The target is calcyphosin, from Theria.

Target sequence: MDAVDTTMEKLRAQCLSRGASGIQGVARFFRRLDRDGSRSLDVGELQRGLAELGLVLDAAEMEGVCRRWDRDGSGTLDLEEFLRALRPPMSQAREAVVAAAFAKLDRSGDGVVTVDDLRGVYSGCTHPKVRSGEWTEEQVLRHFLDNFDSSEKDGQVTLAEFQDYYSGVSASMDTDEEFVAMMTSAWRL

Starting minibinder sequence: SDEEAKKIFRSLLARFARLRKEYIKARKKLEEGDDEELEDEAEDLQDRMKRAESLIFPFYLFFFPR

This is the structural model for those sequences.
Amino acid sequence: MDAVDTTMEKLRAQCLSRGASGIQGVARFFRRLDRDGSRSLDVGELQRGLAELGLVLDAAEMEGVCRRWDRDGSGTLDLEEFLRALRPPMSQAREAVVAAAFAKLDRSGDGVVTVDDLRGVYSGCTHPKVRSGEWTEEQVLRHFLDNFDSSEKDGQVTLAEFQDYYSGVSASMDTDEEFVAMMTSAWRL
Amino acid sequence: SDEEAKKIFRSLLARFARLRKEYIKARKKLEEGDDEELEDEAEDLQDRMKRAESLIFPFYLFFFPR
């Protein structure tokens, strides 16, 4: 484990000590700071944001974190990659059930799910908004996929995006057994 | 079992309904003026609603087909 990994564990522990929604609350705070949608923070922005939240890193730790997630070499960190790194990693049991759920949608096995992959195979006709006429079946399927497509909203959901979404859900559940049972039931695995 | 799945589905629907009620209440209060803590609460409720919905929606696709 390198120094930046140790720094992230320290920061994660501080976030979790803020309560059940501690990591999610920190994520919301930093996303609000990104008002211009740049999806990046410089060292100063990170330092000020952490200070406002009462989270503590020294200057060397700050620089290491920014350098680690500096996607384009600009001297700023990629916000979404940083926030993803704060989440507790999923256990093998949780990852396996998430992969099984994705596999139900990815019938072609190419690692990408689109509305076209779902159309004609899965019906949204029992969804209350389809029954009421408020949404078409395609709109329900598109709304469903949009929940997982966090970056570009291009109508394509990768396994990585699906895993990232459910890692957020996983963080709110204390035990593997609770998470696995919930996913197994919801996805009929 | 199907019965266990139905219990989970009903629990998720109840959770979503409660979260939605709290969210609407928070949004109504925000119409009265700025409140950063209330805005954060409303966003937290919205995130929790989205998480519940992500578990509710597959039931409509896989458990209750046509």

All structures here are models, so every effect on binding is a prediction rather than a measurement.

The first candidate combines Y60->F and F62->L, and the predicted binding call is a large loss. In the starting binder, Y60 lies against target H127 and P128, while F62 touches target K104, Y122, W187 and R188. The variant cannot be placed reliably, so the cost of removing the hydroxyl cannot be separated from that of removing the ring.

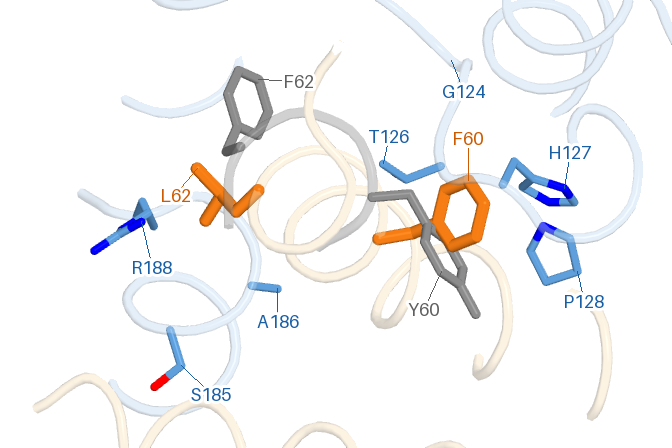
Y60->F and F62->L are overlaid on the earlier pose near target H127, P128 and R188, with old side chains gray, new ones orange and target residues blue. In every panel, a dashed line is a polar contact in that particular model; the text counts only contacts that most of the models share.

The S54->H variant is predicted to bind more strongly. Serine, in the binder's second helix, touches target Y165 and forms a backbone hydrogen bond with Y166. Histidine contacts and hydrogen-bonds to both target N147 and Y165, suggesting that a larger polar ring suits this partly aromatic site. This candidate becomes the baseline.

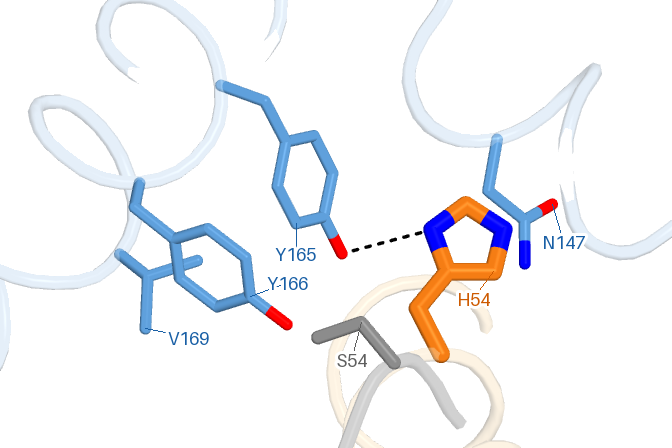
S54->H is shown with target N147, Y165 and Y166.

With F63->N and P65->S, the binder is modelled as much weaker than the baseline. F63 rests against target R188, whereas asparagine finds no lasting partner. Position 65, in the binder's tail, only grazes target T126 in either form. Losing an aromatic face beside the arginine is a plausible cause, although the mutations are not separated.

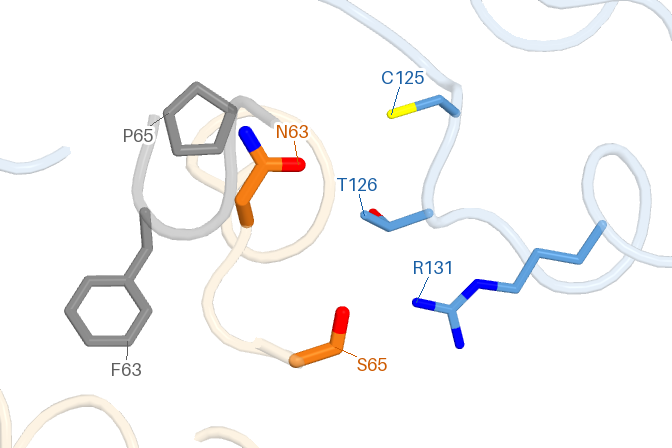
F63->N and P65->S are shown near target T126 and R131, with the old binder overlaid on the new pose.

The candidate carrying D47->E and P65->S is expected to gain affinity. The longer glutamate keeps the salt bridge to target R28 and also lies along that residue. S65 now touches target S123 and hydrogen-bonds to its backbone, which proline's side chain cannot do. Either could help, and serine's presence here points to N63 as the previous candidate's problem. Both mutations enter the baseline.

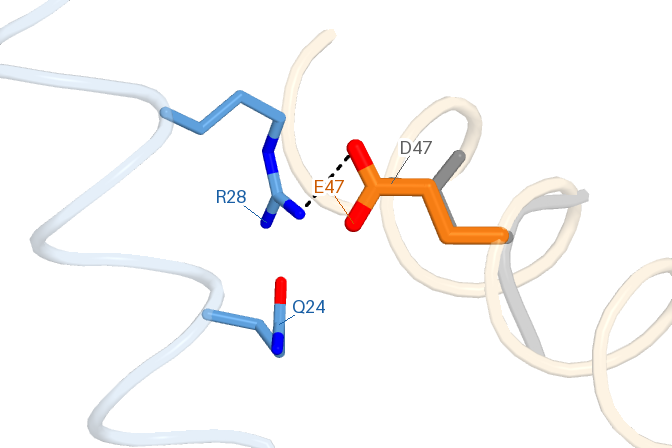
D47->E is shown with target Q24 and R28.

Pairing P58->Q with F59->Q is likely a major setback for predicted binding. Q58 retains proline's contacts with target F144, A186 and W187 and adds a hydrogen bond to Y166. Q59 trades the ring's packing against target S185 and A186 for a hydrogen bond to S185. The new bonds may not repay the cost of burying polar amides in a largely nonpolar patch.

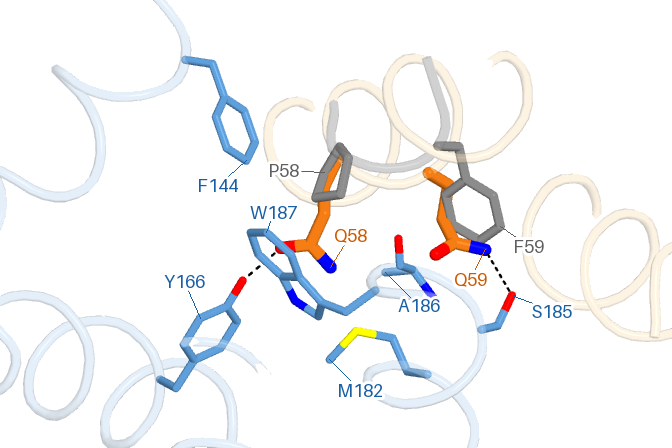
P58->Q and F59->Q are shown with target F144, Y166, S185, A186 and W187.

For Y60->Q with R66->L, the computed call is a large loss of binding. Baseline Y60 covers target T126, H127 and P128 and makes a backbone hydrogen bond to T126, but glutamine holds none of these contacts. L66 stays against target R188 while removing a like-charge pairing. That change looks benign, making the lost tyrosine the likelier cause.

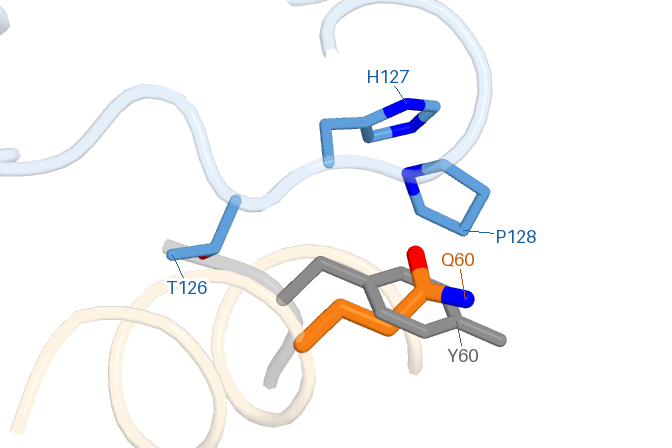
Y60->Q is shown with target T126, H127 and P128.

The variant with E43->K and F59->Y probably binds less strongly, according to its model. E43 forms salt bridges with target R28 and R32, whereas lysine, which shares their charge, disengages. Y59 keeps the contacts with target S185 and A186 and adds a hydrogen bond to S185. The charge reversal offers the simpler explanation, though the hydroxyl is not tested alone.

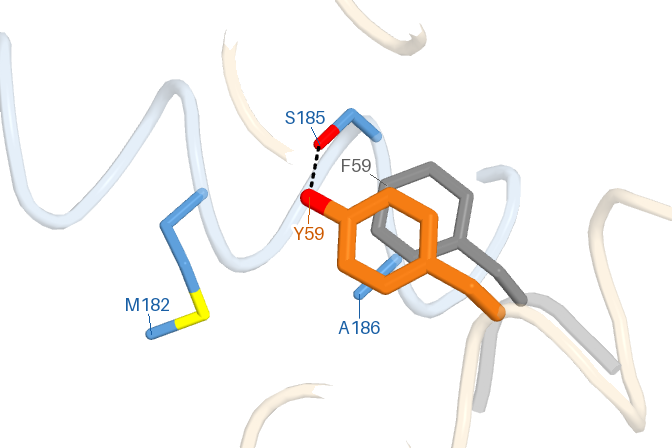
F59->Y is shown with target M182, S185 and A186.

With F57->D and P58->A, the design is predicted to be a stronger binder than the baseline. F57 touches target H127, W135, V140, H143 and F144, while aspartate keeps F144 and hydrogen-bonds to H127. A58 stays against target F144 and A186 but leaves W187. The hydrogen bond, or relief of a proline within the helix, may outweigh the lost packing. Both mutations are carried forward.

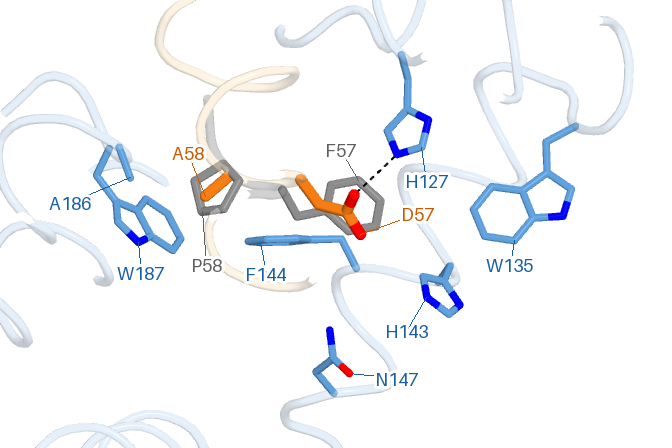
F57->D and P58->A are shown with target H127, W135, F144, A186 and W187.

The candidate with I8->P and D44->S is expected to lose affinity. In the binder's first helix, position 8 shifts from target A181 and M182 to M182 and S185. S44 gives up a salt bridge to target R28 and a hydrogen bond to S21. The missing charge and proline's tendency to disrupt helices could each contribute.

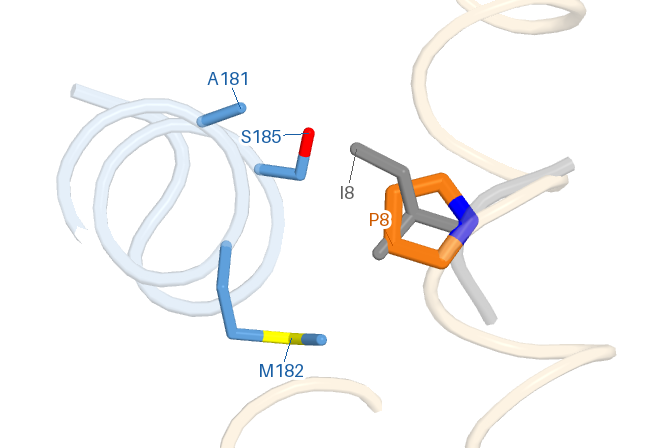
I8->P is shown with target A181, M182 and S185.

The reversion E47->D is likely a wash for predicted binding. Aspartate loses the extra packing against target R28 but keeps the salt bridge, so side-chain length appears to matter little. This hints that P65->S drove the earlier paired gain, although the surrounding sequence has since changed. The baseline retains E47.

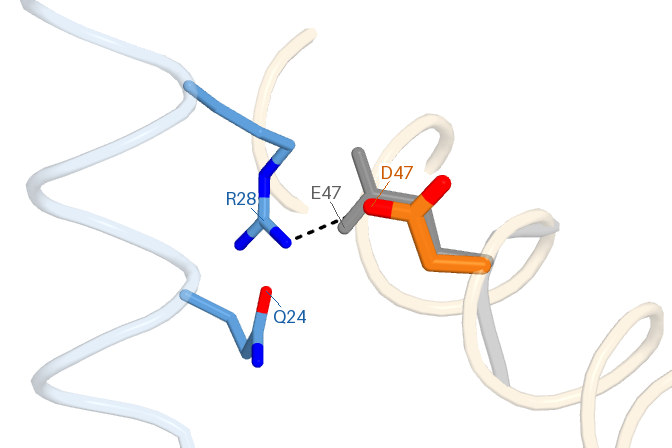
E47->D is shown with target Q24 and R28.

The modelled binding call for D40->T with L55->A is a large loss. D40 pairs with target R28 and R32, and neutral threonine holds neither. L55 rests against target M182, whereas alanine only brushes A186. Binder L12 and D44 also lose contacts, so both the charged and the nonpolar parts of the interface appear to loosen.

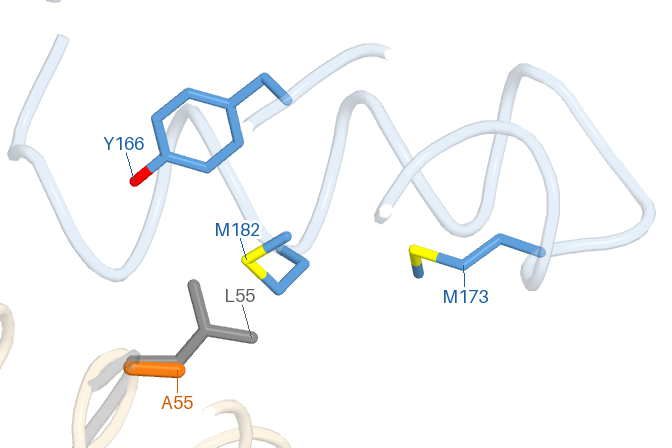
L55->A is shown with target Y166, M173 and M182.

The Y60->K variant is predicted to bind less strongly. Lysine still reaches target H127 and P128 but loses the contact and backbone hydrogen bond with T126. This single mutation shows that tyrosine is favored over lysine, perhaps because a flat ring sits more steadily on this stretch of the target than a flexible chain.

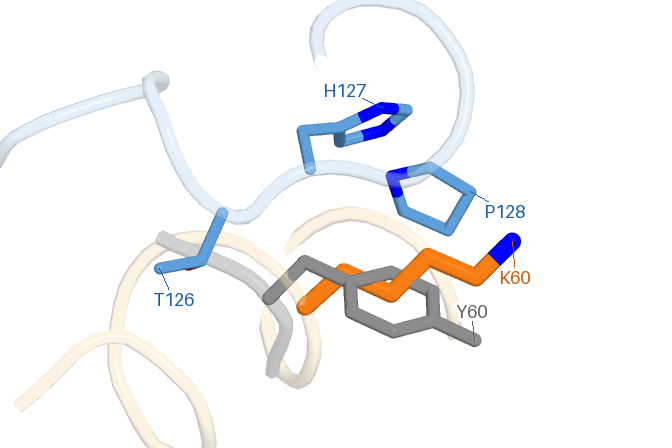
Y60->K is shown with target T126, H127 and P128.

With E47->Y and F59->I, the binder is computed to be far weaker than the baseline. The mutations remove an acid that pairs with target R28 and replace the ring against target S185 and A186 with a branched side chain. The variant's position is too uncertain for new contacts to identify the cause.

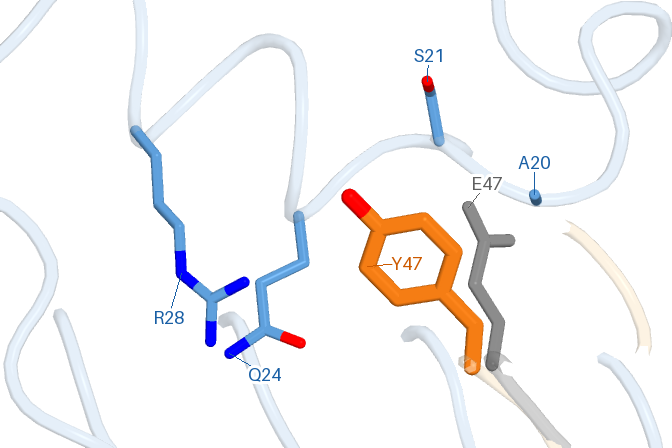
E47->Y is shown with target S21, Q24 and R28.

The candidate carrying A5->L and R48->L is expected to lose much of its affinity. Binder A5 sits against target S185, while R48 only skims target S21. Leucine might crowd the close approach at position 5, but no dependable bound arrangement emerges to support that inference.

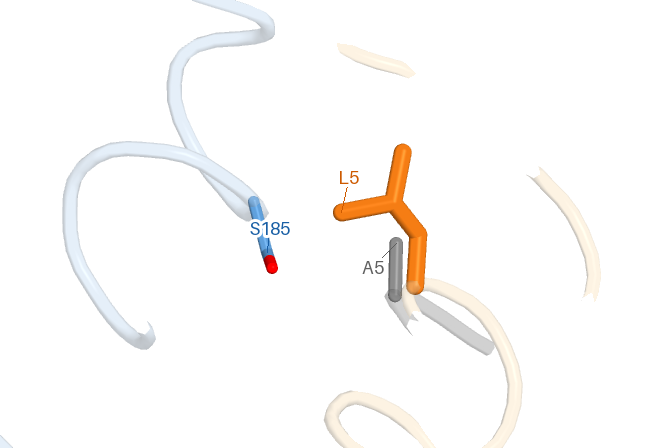
A5->L is overlaid on the earlier pose beside target S185.

Combining F62->Y and F63->Y is likely a severe setback for predicted binding. Y62 retains the contacts with target L105, Y122, F144, W187 and R188. Y63 still touches target R188 but loses its backbone hydrogen bond, and binder D2 and A5 lose their partners. These modest changes do not fully explain the drop, though a hydroxyl may be poorly tolerated in the hydrophobic pocket around position 62.

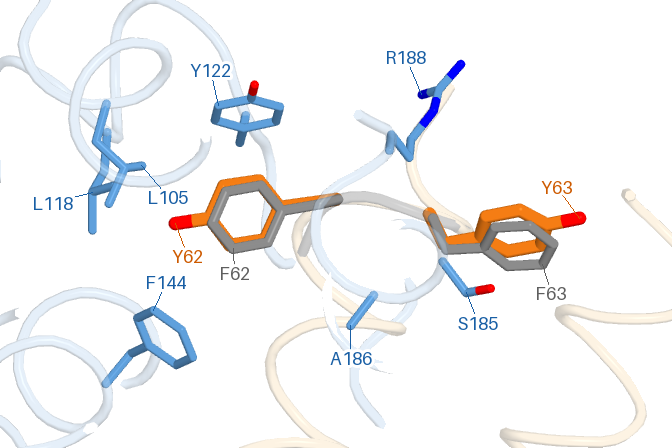
F62->Y and F63->Y are shown with target L105, Y122, F144 and R188.

The variant with F59->L and F62->L is predicted to bind far less strongly. Baseline F59 covers target S185 and A186, and F62 lies among target L105, Y122, F144 and W187. The variant has no trustworthy placement. Because leucine is also hydrophobic, ring size or shape probably matters at one or both positions.

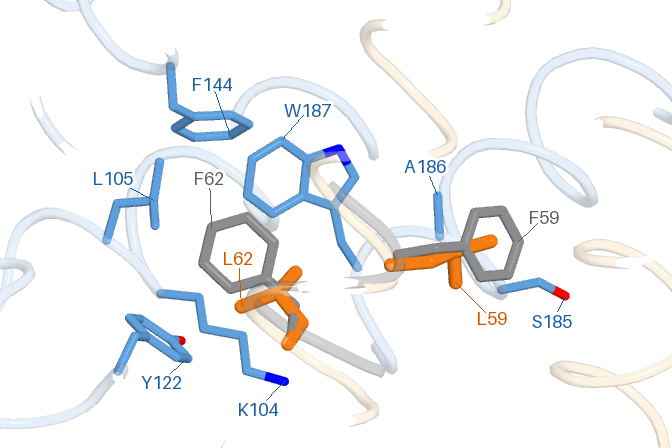
F59->L and F62->L are shown with target L105, Y122, F144, S185, A186 and W187.

The best design overall carries D47->E, S54->H, F57->D, P58->A and P65->S. It has a confidently modelled interface and is predicted to bind far better than the starting binder.

Final sequence: SDEEAKKIFRSLLARFARLRKEYIKARKKLEEGDDEELEDEAEDLQERMKRAEHLIDAFYLFFFSR

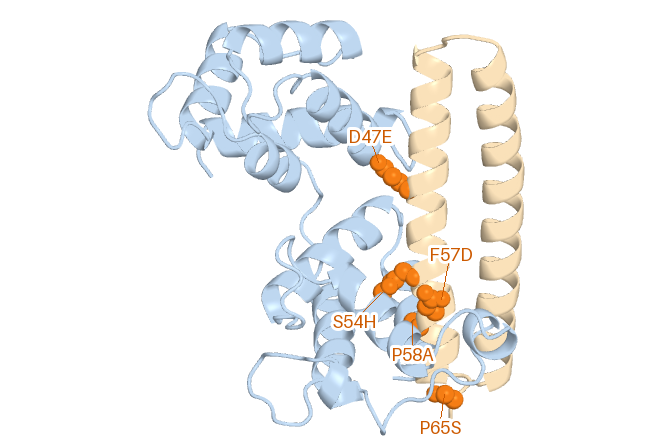
The final complex shows the target in pale blue, the binder in pale orange and side chains that differ from the start as orange spheres.

The predictions favor a binder whose second helix presents both an acidic patch and an aromatic cluster. Acids at binder positions 40, 43, 44 and 47 meet target R28 and R32, with aspartate and glutamate serving about equally at 47. Histidine at 54 suits the site around target N147, Y165 and Y166, and tyrosine at 60 covers target T126 to P128. Phenylalanine appears preferred at 59, 62 and 63, against target S185 and A186, the pocket by W187, and R188 respectively, although that evidence comes from paired mutations.

The models also favor aspartate at 57 together with alanine at 58, and probably serine at 65 beside target S123. Binder I8, L12 and L55 supply nonpolar contact with target M182, and a small residue at 5 fits against target S185. The changes to avoid appear to be neutralizing or reversing the acids, replacing the rings at 59, 60, 62 and 63 with aliphatic or polar chains, adding hydroxyls at both 62 and 63, and possibly placing proline within a helix.